# Tuning a nanobody against a GAF domain-containing protein

The target was a GAF domain-containing protein from Actinomycetes.

Target sequence (possibly a single domain of the protein): MRSRVVPDDGRRAVGRALALGVVGVGGRLDAEPADLAAAVAAVATRHDERTAARLERFAAVPDGAEAWTRDADGVFHRGVLTGGWRHDPDPLAWELDLTHVRPCRWDAAAPPPAVVEAFARGGLNFQRVRRA

Starting nanobody, numbered sequentially along the chain: QLQLVESGGGLVQAGGSMRLSCAASRNLDYYSVGWHRQAPGKQRELVAKILPTTTVYADSVKGRFTISRDNTKNTVYLQMNSLKVEDTAVYYCAAYDFAEGERYWGQGTQVTVSS

Structure prediction before any mutation:
Amino acid sequence: MRSRVVPDDGRRAVGRALALGVVGVGGRLDAEPADLAAAVAAVATRHDERTAARLERFAAVPDGAEAWTRDADGVFHRGVLTGGWRHDPDPLAWELDLTHVRPCRWDAAAPPPAVVEAFARGGLNFQRVRRA
Amino acid sequence: QLQLVESGGGLVQAGGSMRLSCAASRNLDYYSVGWHRQAPGKQRELVAKILPTTTVYADSVKGRFTISRDNTKNTVYLQMNSLKVEDTAVYYCAAYDFAEGERYWGQGTQVTVSS
């Protein structure tokens, strides 16, 4: 028996992120950028300055920072960023708008109330949490 | 089209163990694979799932059940230990193709835990 997943927003991207051990932001590019600075400049041109600033902030997050996601089954996962930005050239990454990524170690975990509320509003693939 | 075939279900006494198998018709590289169960009169619930980088367990089965994968056989296993009457259900293998957004189900296998 086959059950079709409703196609919307980030379910597929979150599935890929959990499978590959990454976290990411959007910002499709037409060509492989040489480095982060080139990627930020290209995103500003192809999309807008707000999207480019988001990429720049994402890349500047320190290693060890926490992120959260909710998978297609509604399970929350806590992630720890373990490395720097890279561009994923895989055509599937482009299709899913998950080409700007960082290594991330994910574990299923009970989310704090603020994370539950953030994902209840919808449209969110990943939520960064600042340490107190 | 992905086909999933479960095996290993049956009758077991409480406190016993059982291993379920889910054989896939092709490679599972772009899939999240796991087990769901449905007891009579209840909604189907996630039991466990495995991705290349992590595993997920329902709270009710943590420490008792172990999911594992043999990529050379395209097979996923659920080792169920310390079984309880509450674990009685039909267990379904499920695969989620995160590239295509499709979910596939096996036909299910009955697990019955007697007191």
């Amino acid at each position: 028996m086959r059950s079709r997943v409703v196609p919307d927003d980030g379910r597929r991207a979150v599935g890929r992120a959990l499978a590959l051990g990454v976290v990411g932001v959007g910002g499709r590019l037409d060509a492989e950028p040489a480095d982060l600075a080139a990627a930020v400049a290209a995103v500003a041109t192809r999309h807008d300055e707000r999207t480019a600033a988001r990429l720049e902030r994402f890349a500047a997050v320190p290693d060890g920072a926490e992120a959260w996601t909710r998978d297609a089954d509604g399970v929350f996962h806590r992630g720890v960023l373990t490395g720097g930005w890279r561009h994923d050239p895989d055509p599937l990454a482009w299709e899913l708008d998950l080409t700007h990524v960082r290594p991330c170690r994910w574990d299923a975990a009970a989310p704090p109330p603020a994370v539950v509320e953030a994902f209840a509003r919808g449209g969110l693939n990943f939520q960064r949490v600042r340490r107190a | 089209q992905l086909q999933l075939v479960e095996s290993g279900g049956g009758l077991v006494q409480a406190g016993g163990s059982m291993r379920l198998s889910c054989a896939a018709s092709r490679n599972l590289d772009y899939y999240s694979v796991g087990w769901h169960r449905q007891a009579p009169g209840k909604q189907r619930e996630l039991v466990a799932k495995i991705l290349p980088t992590t595993t997920v367990y329902a709270d009710s089965v943590k420490g008792r059940f172990t999911i594992s994968r043999d990529n050379t056989k395209n097979t996923v296993y659920l080792q169920m230990n310390s079984l309880k009457v509450e674990d009685t259900a039909v267990y379904y293998c499920a695969a989620y193709d995160f590239a295509e957004g499709e979910r596939y189900w096996g036909q299910g296998t009955q697990v019955t835990v007697s007191s």

Binding was never measured, and every structure and outcome described here is a computational prediction.

## 1. R103I

The first variant replaced Arg103, in the nanobody's CDR3 loop, with isoleucine. The starting design had no reliable placement on the target, so the arginine's partners were unknown. Predicted affinity fell. The variant could not be placed either, leaving no contacts to explain the loss, and the starting sequence remained the working design.

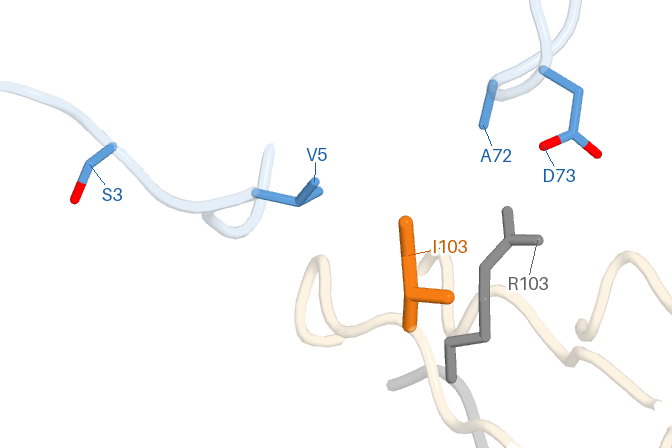
R103I near target Ser3, Val5, Ala72 and Asp73, with the old side chain in gray, the new one in orange and target residues in blue. Only one of the repeated predictions is pictured each time, with dashes for its possible hydrogen bonds; some don't hold up in repeat predictions, and the text doesn't count them.

## 2. T53A

Thr53 in CDR2, also without assignable contacts, was trimmed to alanine. The mutation was predicted to be neutral. Ala53 grazed target Leu18, Ala19 and Trp106, perhaps too lightly to offer any advantage, and the working design kept its threonine.

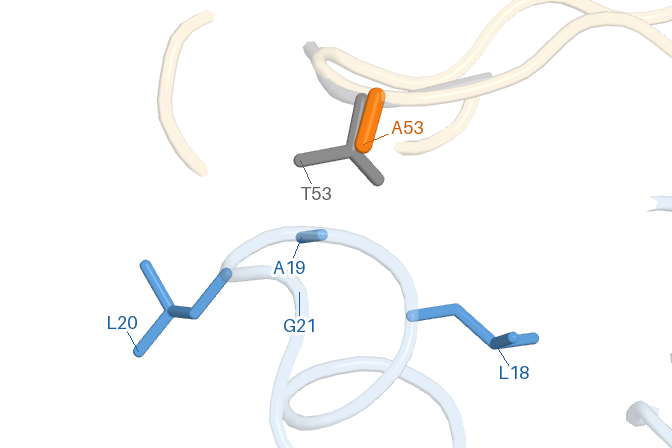
T53A with target Leu18, Ala19, Leu20 and Gly21.

## 3. T53F/V56G

Two CDR2 mutations put an aromatic ring at position 53 and removed the side chain of Val56. Neither original residue had a defined partner. The pair was predicted to be deleterious and was dropped. No dependable binding mode emerged, so the loss could not be traced to a contact or to either mutation.

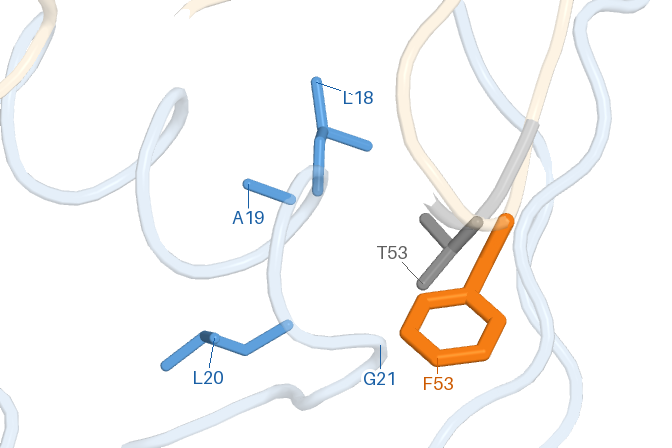
T53F beside the target stretch from Leu18 to Gly21.

## 4. F98W

Phe98 in CDR3, whose contacts were likewise unresolved, became tryptophan. Predicted affinity rose. The nanobody now took up a defined position, with Trp98 lying against Gly15, Arg16, Ala19 and Leu92, all in target helices. Small residues such as glycine and alanine can leave a shallow hollow on a helix, and the broader indole ring probably covered it better than a phenyl ring. F98W entered the working design.

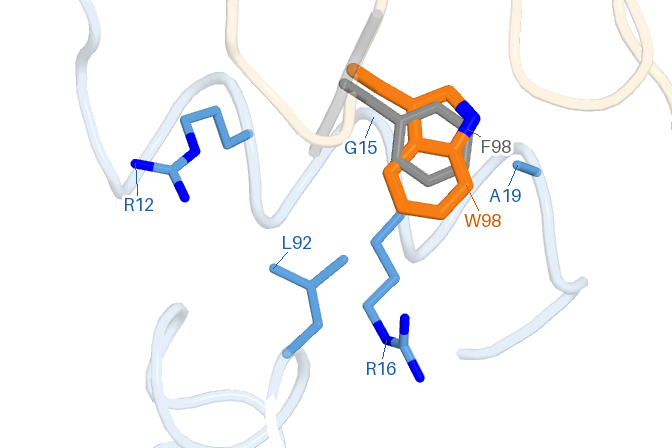
F98W among target Arg12, Gly15, Arg16, Ala19 and Leu92.

## 5. A99Y

The next CDR3 residue, Ala99, made a hydrogen bond through its backbone to target Arg12. When it was changed to tyrosine, predicted affinity fell sharply, and the complex lost its defined arrangement. A backbone bond needs the loop to approach closely, which a bulky ring may have prevented. Alanine stayed.

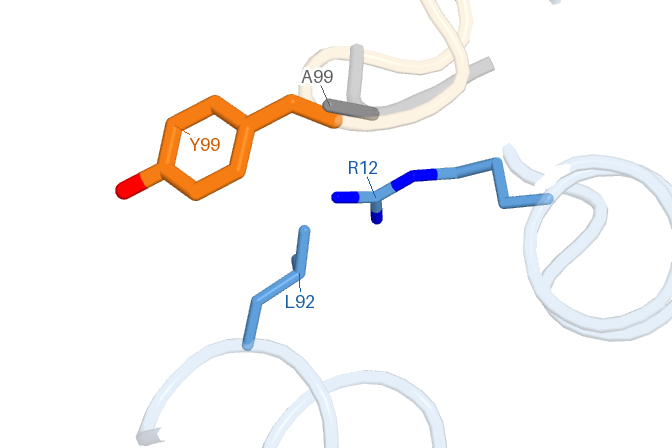
A99Y with target Arg12 and Leu92.

## 6. P52L

Leucine replaced Pro52, a CDR2 residue that rested against target Ala19. This was predicted to be strongly deleterious, and the variant could not be positioned with any certainty. Both side chains are nonpolar, but proline also restricts the backbone, so it may have held the loop in a shape that suited the target. The proline was retained.

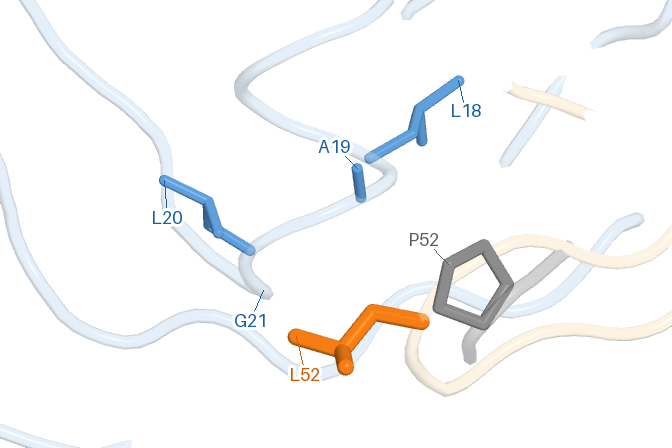
P52L alongside target Leu18, Ala19, Leu20 and Gly21.

## 7. E100D/R103S

This variant shortened two CDR3 side chains. In the working design, Glu100 only brushed target Pro7 and Arg12, whereas Arg103 formed a salt bridge with target Asp73. Predicted affinity declined, and no trustworthy interface remained. Serine is uncharged and probably too short to reach Asp73, although the aspartate at position 100 may also have contributed. Neither mutation was kept.

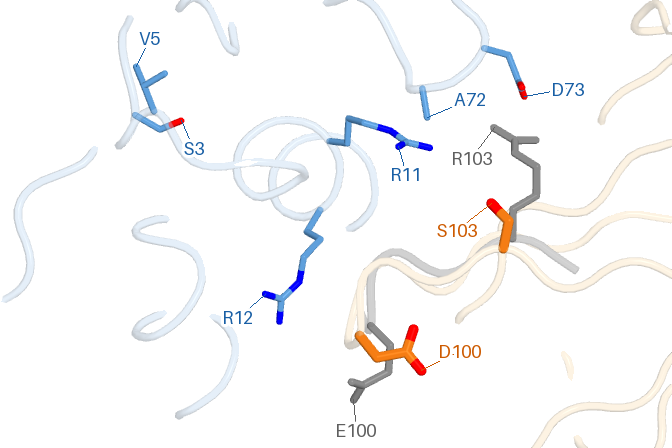
E100D/R103S with target Arg11, Arg12, Ala72 and Asp73.

## 8. R103V

Here Arg103 alone was mutated, exchanging the salt-bridge partner of target Asp73 for valine. A large fall in predicted affinity followed, and the binding mode became uncertain. Like the isoleucine tried earlier, valine offers no polar group to a carboxylate, suggesting that this position needed a way to engage Asp73. The working design still carried only F98W.

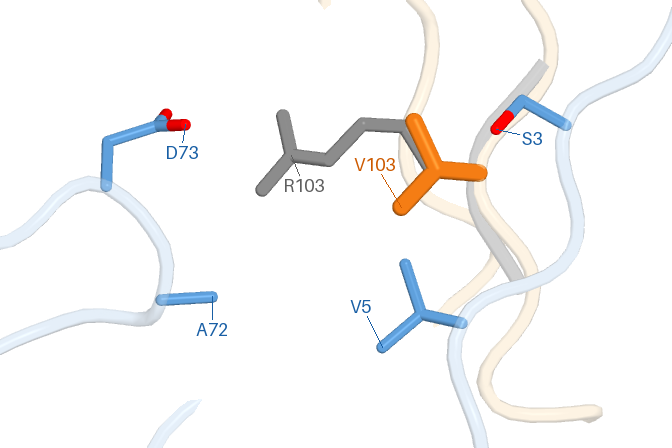
R103V laid onto the earlier design's pose, near target Ser3, Val5, Ala72 and Asp73.

## 9. Y31L/R103Y

Tyr31 in CDR1, which had no persistent target contact, became leucine, while Arg103 gave up its salt bridge with target Asp73 to become tyrosine. Together they were predicted to be strongly beneficial.

Tyr103 formed a hydrogen bond with Asp73, and Leu31 found no lasting partner. A positive charge at position 103 thus appeared dispensable if a long side chain could still donate a hydrogen bond. Leu31 might have helped indirectly through loop shape, however, and neither mutation was tested alone. Both joined F98W in the working design.

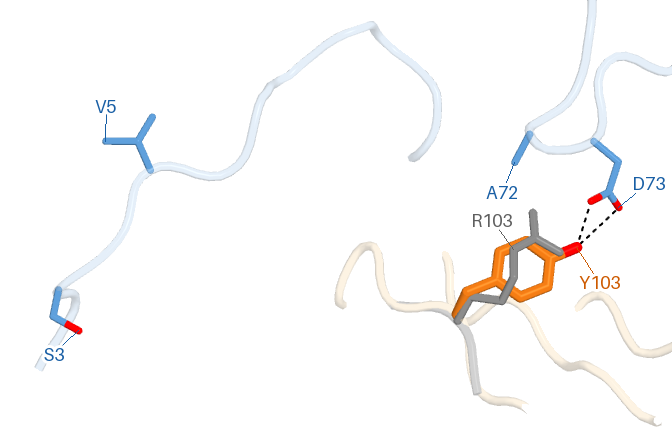
R103Y with target Ser3, Val5, Ala72 and Asp73.

## 10. K49H/L51W

In CDR2, Lys49 formed salt bridges with target Asp71 and Asp73, and Leu51 sat against target Leu18. Changing them to histidine and tryptophan, respectively, lowered predicted affinity. His49 made only a hydrogen bond to Asp73, while Trp51 spread across target Gly15, Leu18 and Asp71. Histidine is shorter than lysine and mostly neutral, so the added packing may have failed to offset the lost charge pairing. The pair was set aside.

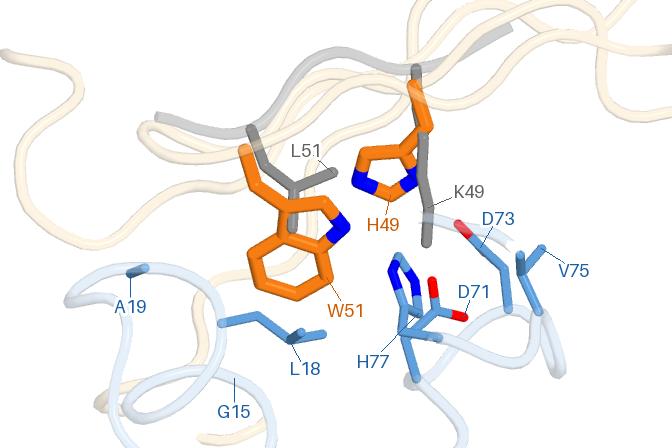
K49H/L51W among target Gly15, Leu18, Asp71 and Asp73.

## 11. G101L

Gly101 in CDR3, which made only glancing contact with target Arg12, was replaced by leucine. Predicted affinity dropped steeply, even though Leu101 made fuller contact with Arg12. That contact did not explain the loss, but glycine permits backbone angles that other residues resist, and the loop may have relied on them. The working design was unchanged.

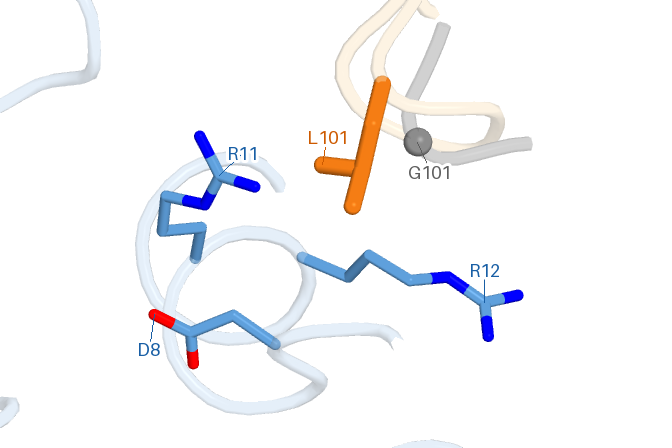
G101L near target Asp8, Arg11 and Arg12.

## 12. K49H/W98E

Histidine again replaced Lys49, the partner of target Asp71 and Asp73, and glutamate replaced Trp98, which covered target Gly15, Arg16, Ala19 and Leu92. The combination was predicted to be highly deleterious and yielded no credible placement. Despite the target arginines nearby, glutamate was probably a poor substitute for a broad ring. With the lysine's charge also removed, the cost could not be divided between the mutations, and both were discarded.

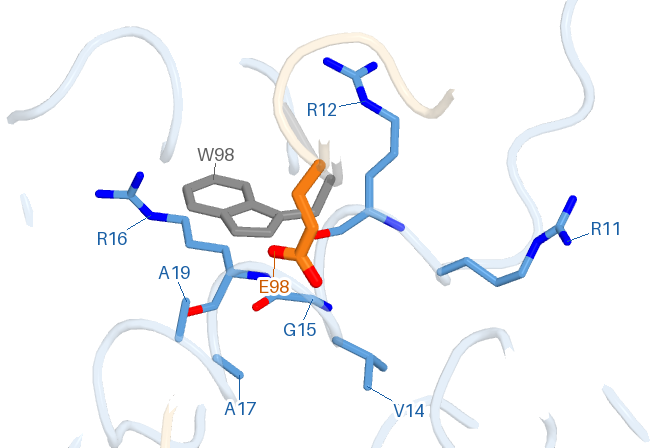
W98E superimposed on the earlier design's pose, with target Arg12, Gly15, Arg16 and Ala19.

## 13. G101Q

Glutamine, a flexible polar residue, took the place of Gly101 and its faint contact with target Arg12. Predicted affinity fell by a wide margin. Gln101 leaned on Arg12, as leucine had done. Similar losses with polar and nonpolar side chains pointed toward a problem of space or backbone geometry, and glycine was kept.

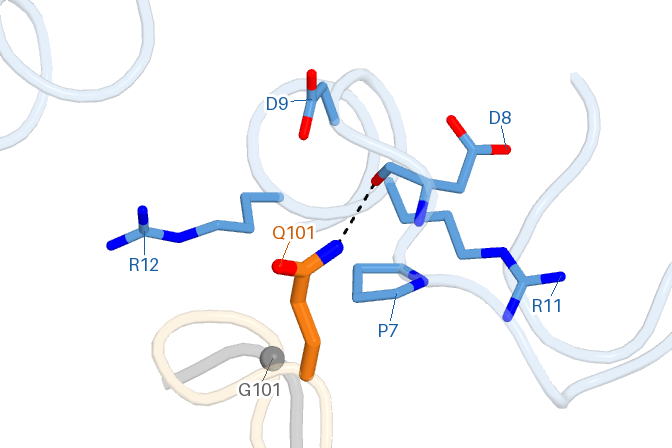
G101Q with target Pro7, Asp8, Asp9, Arg11 and Arg12.

## 14. K49S/A99V

Lys49, bridging target Asp71 and Asp73, became serine, and Ala99, whose backbone bonded to target Arg12, became valine. The variant was predicted to be severely deleterious, and its interface could not be resolved. Serine cannot supply the salt bridges, and branched valine may have distorted the backbone near Arg12. Either effect would fit the earlier results at these positions. The variant was not carried forward.

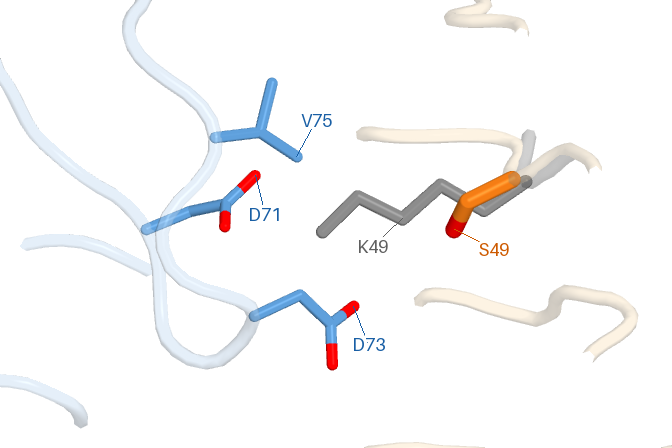
K49S laid onto the earlier design's pose, beside target Asp71, Asp73 and Val75.

## 15. E100D/G101A

Glu100 and Gly101 in CDR3 each skimmed target Arg12 and were changed to aspartate and alanine, respectively. The result was a steep fall in predicted affinity. Asp100 kept a marginal contact with Arg12, while Ala101 pressed more closely against it. Even a methyl group at position 101 may have disturbed the loop, though E100D could have shared responsibility. Both original residues stayed.

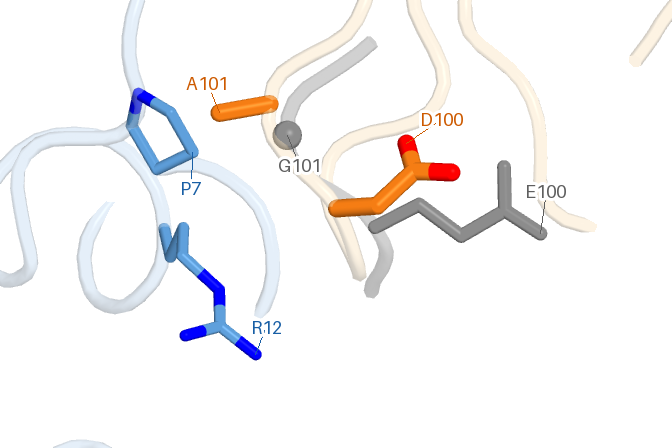
E100D/G101A with target Pro7 and Arg12.

## 16. G101S

Serine, small and polar, was substituted for Gly101 at the edge of target Arg12. Predicted affinity fell, though less than with the other replacements here. Ser101 lay against Arg12, and new contacts appeared near the target's N terminus. Nanobody Glu102 formed a salt bridge with target Arg2, nanobody Tyr104 rested on the same arginine, and the backbones of nanobody Tyr103 and target Ser3 shared a hydrogen bond. These may have partly offset the loss of glycine, but the mutation was not adopted.

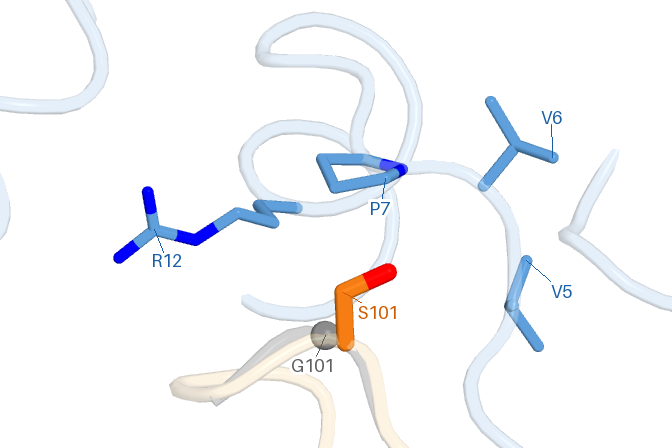
G101S near target Val5, Val6, Pro7 and Arg12.

## 17. T54H

Thr54 in CDR2 lay just within reach of His77, Trp106, Asp107 and Ala108 on the target's strands. With histidine in its place, predicted affinity rose. Nanobody His54 formed a hydrogen bond with target His77 and nestled against that residue, Trp106 and Asp107. The imidazole ring probably spanned a gap left by threonine, supplying both a flat surface and a polar nitrogen. T54H was added to the working design.

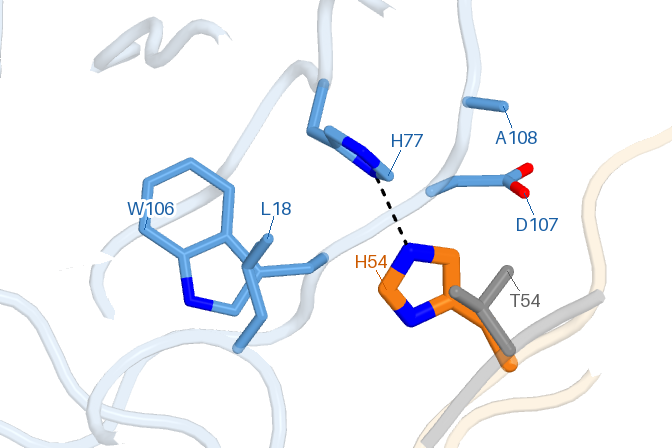
T54H among target Leu18, His77, Trp106, Asp107 and Ala108.

## The resulting design

The best design overall was Y31L/T54H/F98W/R103Y. Its predicted affinity was far above that of the starting nanobody, and its interface was modelled with confidence.

Final sequence: QLQLVESGGGLVQAGGSMRLSCAASRNLDYLSVGWHRQAPGKQRELVAKILPTHTVYADSVKGRFTISRDNTKNTVYLQMNSLKVEDTAVYYCAAYDWAEGEYYWGQGTQVTVSS

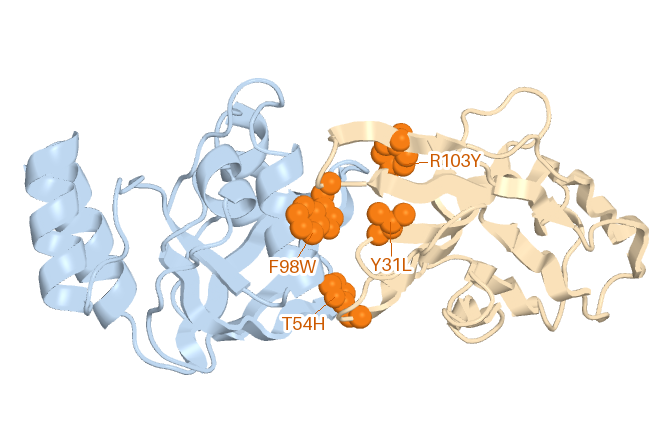
The whole final complex, with the target in pale blue, the nanobody in pale orange and the side chains that differ from the start as orange spheres.

## What this target wants from a binder

On the target's helices, the predictions favored a broad aromatic side chain at nanobody position 98. In the final complex, Trp98 covered target Arg12, Gly15, Arg16, Ala19, Leu92 and Leu96, and the backbones of Trp98 and Ala99 bonded to Arg12. Nanobody Tyr30, Leu51 and Pro52 added packing against target Leu20, Leu18 and Ala19, respectively, while nanobody Thr53 formed a hydrogen bond with the Leu18 backbone.

At the target's acidic patch, the favored arrangement was a positive lysine at nanobody position 49, pairing with Asp71 and Asp73, and a long hydrogen-bond donor at 103, with tyrosine faring best in the company of Leu31. Nanobody Tyr96 rested on the intervening target Ala72. On the strands, the predictions preferred a polar ring at nanobody position 54, while nonpolar Val56 met target Val75 and Ala108.

The predictions argued against replacing the nanobody's Pro52 or Gly101, enlarging Ala99, or putting a branched aliphatic residue at 103. Variants lacking Lys49 also fared worse, although each carried a second mutation. Added contact was not enough in itself: larger rings were favored at 54 and 98, but every side chain tried at 101 touched target Arg12 more fully and still came with lower predicted affinity.